# Designing an antibody Fv against a cyclophilin-like fold protein

Target, a cyclophilin-like fold protein from Pseudomonadota: MSVRIGTKTFRIDLYDNPTARDLLAKLPLALKANDYPGYDEKVVRLKAPLSMEGAPRGDEPLIPEVGDCEPGNWIAFYYGPIGYWPGKVPLGKIHASIEELLALPDDATVVIEAAK

Starting Fv: VH: EVQLVQSGAEVKKPGESLKISCKGSGYTSKSDRIGWVRQMPGKGLEWMGIINPYVSLIRYSPSFQGQVTISADKSITTAYLQWSSLKASDTAMYYCARTTSELKGINLVLWGQGTLVTVSS VL: DIVMTQTPLSSPVTLGQPASISCRSSQSLLDYKGLIQLSWLQQRPGQPPRLLIYEASNRLSGVPDRFSGSGAGTDFTLKISRVEAEDVGVYYCMQNLGKAFTFGGGTKVEIK

The two are predicted to dock like this:
């Protein structure tokens, strides 16, 4: 899977869980990012929730990482440690440095696609 | 009792360098952050920037980007605020503040006593 | 940057009477998790700032219940139900939503 945020493209290695598989089945996606530096993350909003089948109650995101954030159908791109939060599900590892994620525009267009 | 202890008051001349410190006690979490706040004489508070010392993640206020350097030591217990060349307009009280693991997000719960920096020719 | 506008600039009050401090932000402070990224700080004379209220309405442990925060969107209020002598100082609102955290200009609470 790959994501383009603004003009930059990053590879994402999805984890093997029902929530990540549901995301993959819904690609491609074109969404608008919002930056939340208080949480060290950029987020996009899906139109409908991903599968929560077998999902943990919460998660402490790795850095950098991509996760599902519930409630509200959010996909988050984490660039700083934020501790444990309920409603978070890990989706995959993003191949970007913290510096690259920080430099991205706050309101970027985000395109998520399956990689060939 | 958890406290932030800042280095002592400084009297400097324009053009001199300075590095002031903020030392916390006790254990910190990976998500703890230390921020710096300026208060010019008789004025309000200005956020200068914040560091997560565990991953060296630093954010600066646009007003202070390129004007100061925020850093932390490897023990992650001490944060620093540094100028390469002081100006008279840098005369102010400087506070450090830290998040705690007990509150989520960035809530500046713990405050240092302040470091008075006086820059005069 | 998110601009924080605080009124009044000064609030002289009689001991035991209420005080009310207003803060307006240039944009909504509601984050994607449904939390309001607005804090209230107290700075007593000669002291560092002290966090009173976080997430618009949550009192930090140890803060007296005469302090209350309210508001949503862009309009926020700090109330002191019965002002005591130790409440003299300057009160600041602060937002921690944006890339740069910003403060209101401060409201000085003083006894008449």

The site centres on the target's Y36–D40 loop, with nearby strand residues E41, V43, W74 and K88 and a second loop running from Y79 to W85. Binder residues carry HC (heavy chain) or LC (light chain); unprefixed residues are the target's. Numbering is sequential along each chain. Every structure and outcome here is a model's prediction, and no binding has been measured.

## HC K104→T / LC L30→T

Once HC K104→T / LC L30→T is in the sequence, predicted affinity is far below that of the starting design. HC K104 had hydrogen-bonded to the Y84 backbone and rested on W85, while LC L30 had no consistent contact. The variant cannot be placed reliably, perhaps because threonine lacks lysine's reach.

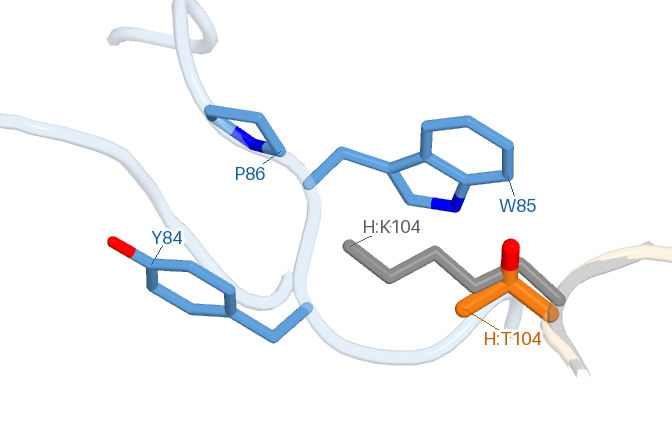
HC K104→T beside Y84 and W85, with the old side chain gray, the new one orange and target residues blue. Only one of the repeated predictions is pictured each time, with dashes for its possible hydrogen bonds; the text follows the consensus of the predictions, so the two can differ.

## HC L57→S / LC Y32→H / LC K33→N

Scoring places HC L57→S / LC Y32→H / LC K33→N above the starting design, and these replacements are carried forward. HC S57 trades packing against D40 and L102 for a hydrogen bond to D40. LC H32 keeps most of tyrosine's largely aromatic pocket and its bond to E41. LC N33 gives up a salt bridge to E41 but hydrogen-bonds to K88, plausibly relieving repulsion between two lysines.

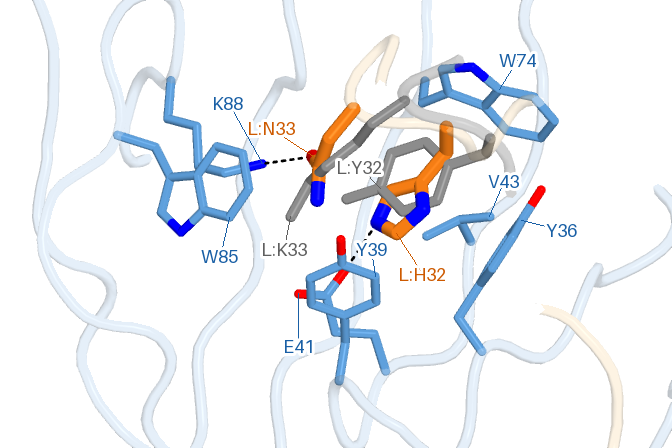
LC Y32→H / LC K33→N among Y36, Y39, E41, W74 and K88.

## HC S31→R / LC H32→K / LC N33→K

The binder bearing HC S31→R / LC H32→K / LC N33→K is predicted to fall far short of the best design so far. No dependable pose emerges. HC S31 had touched nonpolar P81 and I82, which offer arginine no countercharge, and both new lysines could be repelled by K88.

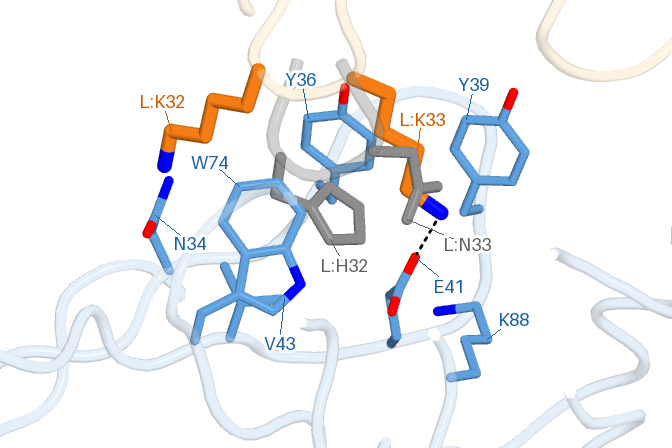
LC H32→K / LC N33→K near Y36, Y39, E41 and K88.

## HC Y54→L / LC N33→V

Variant HC Y54→L / LC N33→V shows a large loss in computed affinity, and its position on the target is uncertain. It removes a ring that lay against P81 and the amide that bonded to K88; either could matter.

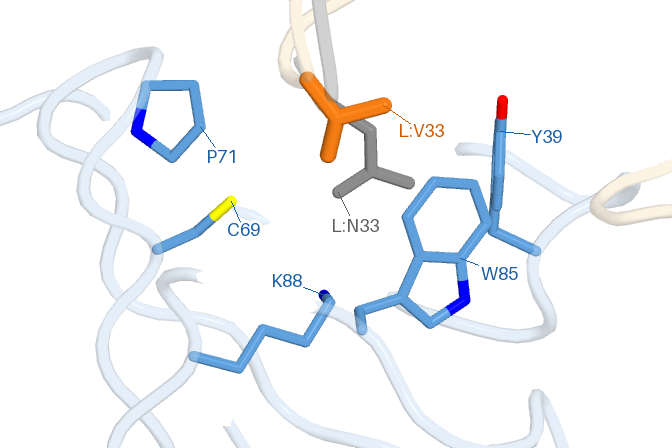
LC N33→V near Y39, W85 and K88.

## HC R33→K / HC V55→I

With HC R33→K / HC V55→I, modelled binding comes out stronger than for the best design so far, and both are kept. Lysine preserves the D40 salt bridge and bonds to the backbone at P37 and G38, where arginine used G38, Y39 and P81. HC I55 stays against I98 and exchanges G80 for D40.

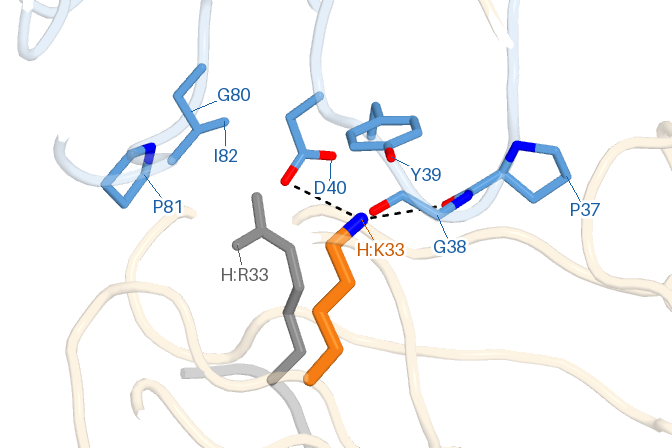
HC R33→K beside P37, G38, D40 and P81.

## HC I106→M / LC N33→I

Introducing HC I106→M / LC N33→I decreases predicted affinity. HC M106 shifts from Y39 toward P37, and HC K33 loses its backbone bonds. LC I33 contacts Y39 and W85 but cannot hydrogen-bond to K88, so new packing may not repay the lost polar contacts.

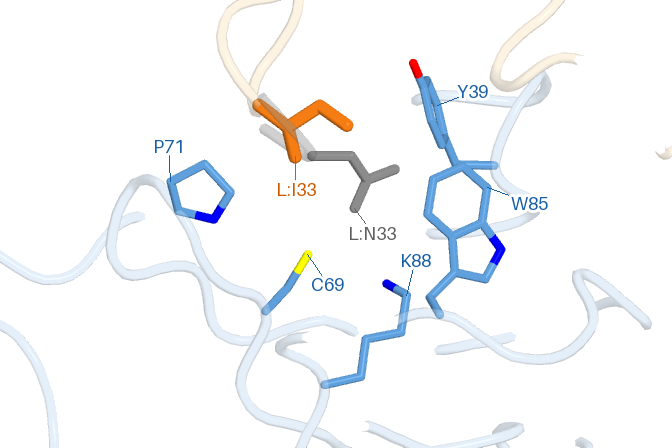
LC N33→I near Y39, W85 and K88.

## HC K104→I / LC Q37→L

Once HC K104→I / LC Q37→L is in place, expected affinity is lower. HC I104 still meets W85 but drops the bond to the Y84 backbone, and LC L37 only grazes Y39, glutamine's hydrogen-bond partner. Losing those bonds is a likely cause.

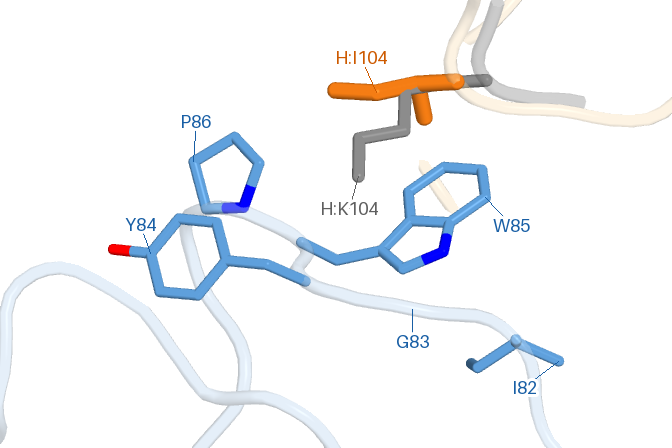
HC K104→I beside Y84 and W85.

## HC I55→Y / HC S57→R / HC R59→N

Scoring puts HC I55→Y / HC S57→R / HC R59→N far below the best design so far, with no trustworthy pose. Bulkier residues at HC 55 and 57 may crowd D40, and HC N59 cannot reproduce arginine's salt bridge to D106.

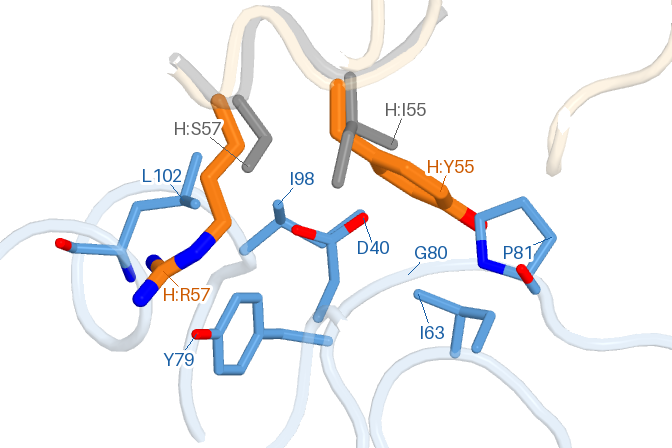
HC I55→Y / HC S57→R laid onto the earlier design's pose, near D40, I98 and L102.

## HC I55→V / LC N33→T / LC G34→A

The binder bearing HC I55→V / LC N33→T / LC G34→A greatly underperforms the best design so far in the model. HC V55 touches P81 instead of D40 and I98, and LC T33 keeps W85 but loses the K88 bond. LC A34 gains contact with P71, apparently too little to compensate.

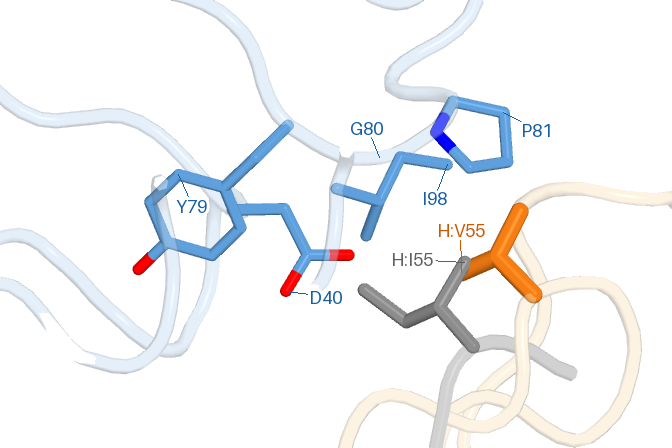
HC I55→V near D40, P81 and I98.

## HC I106→N / LC N33→V / LC L35→N

Variant HC I106→N / LC N33→V / LC L35→N shows a loss in predicted affinity. HC N106 no longer lies against Y39, although LC V33 now does and LC N35 hydrogen-bonds to it. Both LC positions leave W85 and the K88 bond disappears, which may outweigh those gains.

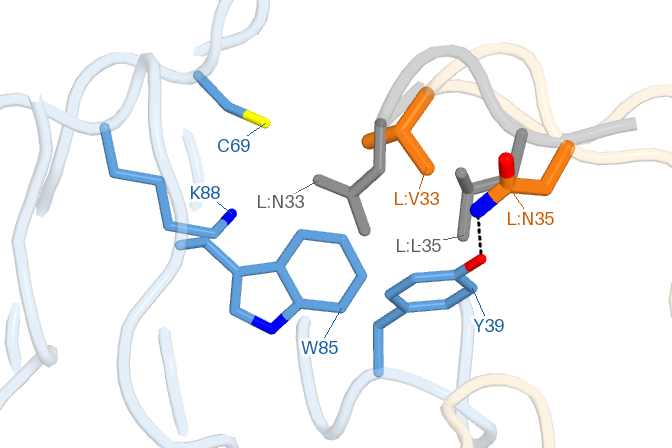
LC N33→V / LC L35→N beside Y39, W85 and K88.

## HC K33→L / LC H32→N

With HC K33→L / LC H32→N, computed binding comes out far weaker, and the model finds no convincing arrangement. Leucine cannot pair with D40, and asparagine probably underfills the pocket that histidine occupied.

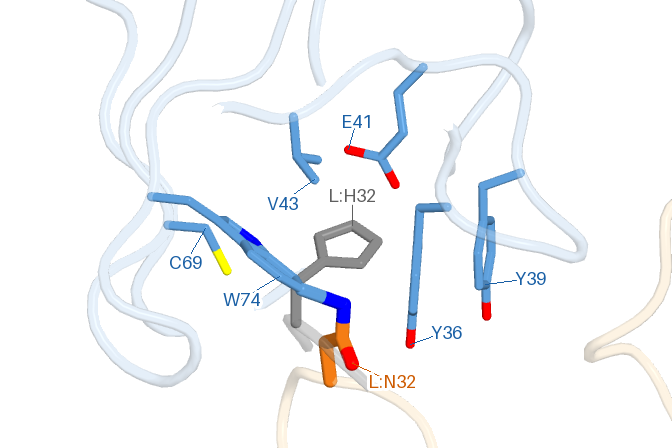
LC H32→N among Y36, Y39, E41, V43 and W74.

## HC K33→Q / HC G105→F

Introducing HC K33→Q / HC G105→F sharply decreases modelled affinity. HC F105 settles against G38 and Y39, where glycine contributed little, but neutral HC Q33 only brushes G38 and D40. The lost salt bridge may be responsible, though HC S57 and HC R59 lose polar contacts too.

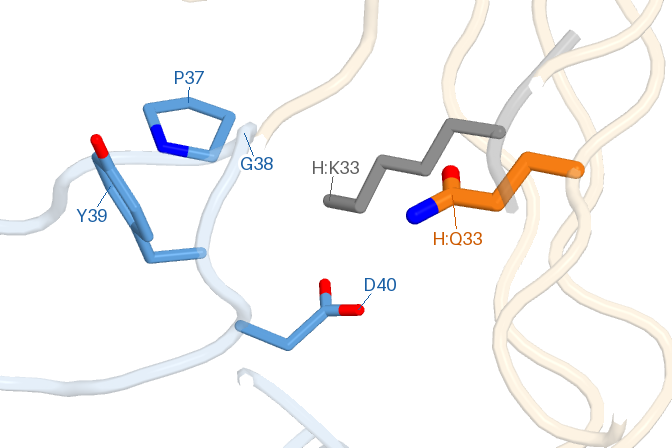
HC K33→Q beside G38 and D40.

## HC K30→T / HC N52→R

Once HC K30→T / HC N52→R is in the sequence, predicted affinity is much lower. HC 30 remains marginal at P81. HC R52 gains a D40 salt bridge and a P37 backbone bond, while HC K33 loses its bond to P37 and HC S57 its bond to D40. Arginine may be competing with its neighbours.

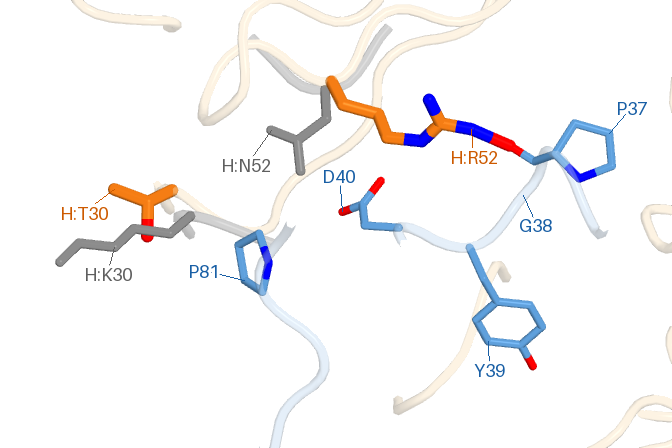
HC K30→T / HC N52→R near P37, D40 and P81.

## LC L35→W / LC G98→I

Scoring places LC L35→W / LC G98→I far below the best design so far. LC 35 still rests on W85 and LC 98 still skims P37, so their own contacts do not explain the drop. Losses appear elsewhere, including the salt bridge from LC K99 to D107.

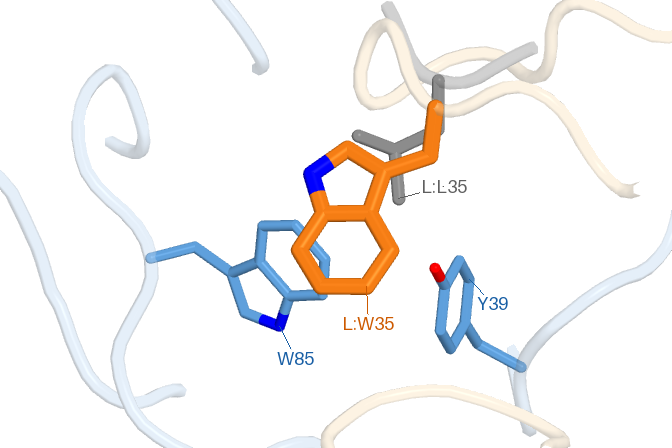
LC L35→W beside Y39 and W85.

## HC S31→K / LC L97→G

The binder bearing HC S31→K / LC L97→G is predicted to outperform the best design so far and takes its place. HC K31 reaches I82 as well as serine's partner P81, while LC G97 largely lets go of Y36. Lysine's long aliphatic stem may help, but this step does not separate the two replacements.

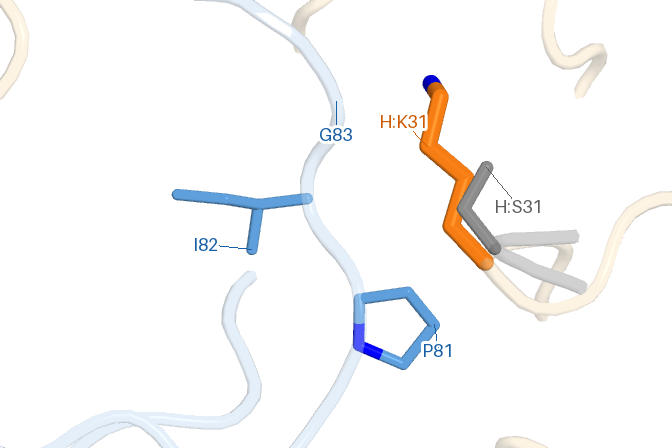
HC S31→K beside P81 and I82.

## LC G98→V / LC A100→M

Variant LC G98→V / LC A100→M shows a loss in computed affinity. Both positions had been peripheral; now valine meets Y36 and methionine meets P37. HC K33, HC W47 and HC I50 all lose contact with P37, suggesting that the added bulk displaces them.

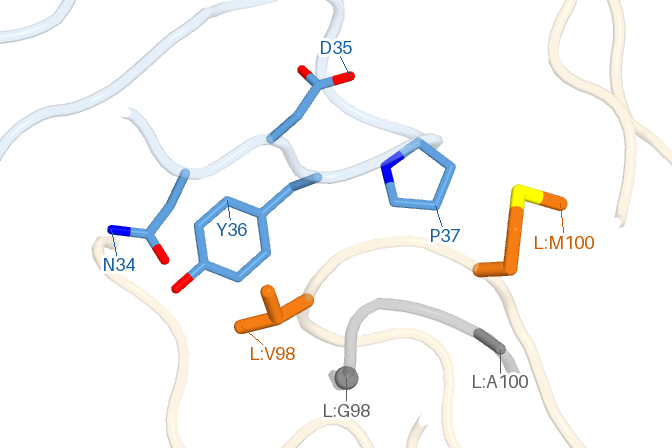
LC G98→V / LC A100→M beside Y36 and P37.

## HC K31→S / HC K33→R / LC N33→Y

With HC K31→S / HC K33→R / LC N33→Y, predicted binding comes out far weaker. LC Y33 retains asparagine's partners and adds E41 and C69. However, HC S31 loses I82, and HC R33 keeps D40 but loses the P37 bond. These reversions could account for the drop, leaving tyrosine's own effect unresolved.

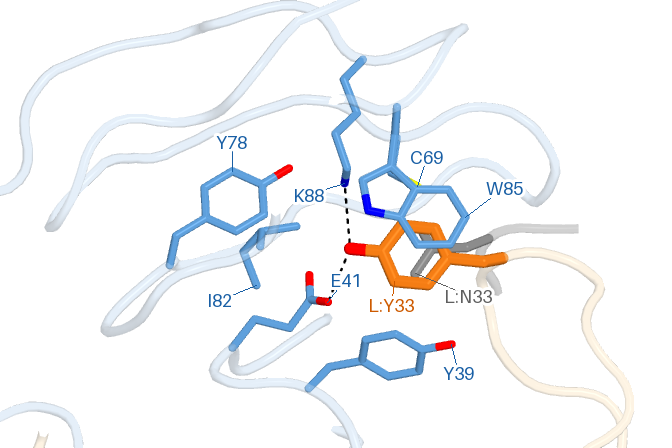
LC N33→Y among Y39, E41, W85 and K88.

## The best design

The best design overall carries HC S31→K / HC R33→K / HC V55→I / HC L57→S and LC Y32→H / LC K33→N / LC L97→G. It is predicted to bind far better than the start, with a confidently modelled interface.

Final Fv: VH: EVQLVQSGAEVKKPGESLKISCKGSGYTSKKDKIGWVRQMPGKGLEWMGIINPYISSIRYSPSFQGQVTISADKSITTAYLQWSSLKASDTAMYYCARTTSELKGINLVLWGQGTLVTVSS VL: DIVMTQTPLSSPVTLGQPASISCRSSQSLLDHNGLIQLSWLQQRPGQPPRLLIYEASNRLSGVPDRFSGSGAGTDFTLKISRVEAEDVGVYYCMQNGGKAFTFGGGTKVEIK

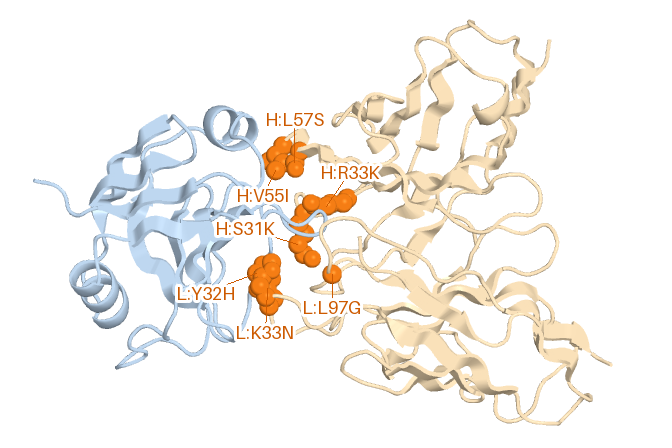
The final complex, with the target pale blue, the binder pale orange and changed side chains as orange spheres.

## What this target wants

Every step combines replacements, so single-position preferences are inferences. Around D40, the predictions favor lysine at HC 33 and small hydrogen-bonding residues at HC 52 and 57. They favor nonpolar contact from HC I55 to I98, from HC K31 and HC Y54 to P81, and from HC W47 and HC I50 to P37. HC R59 and LC K99 supply positive charge for D35, D106 and D107.

The pocket around Y39 appears to suit a hydrogen-bonding ring at LC 32, with a neutral partner for K88, such as asparagine, at LC 33. LC D31 and LC Q37 bond to Y39, while LC L35 and HC K104 cover W85.

The predictions disfavor designs that neutralize HC 33, put positive charge beside K88, swap hydrogen-bonding side chains for aliphatic ones, or add bulk at HC 52, HC 57 or LC 98.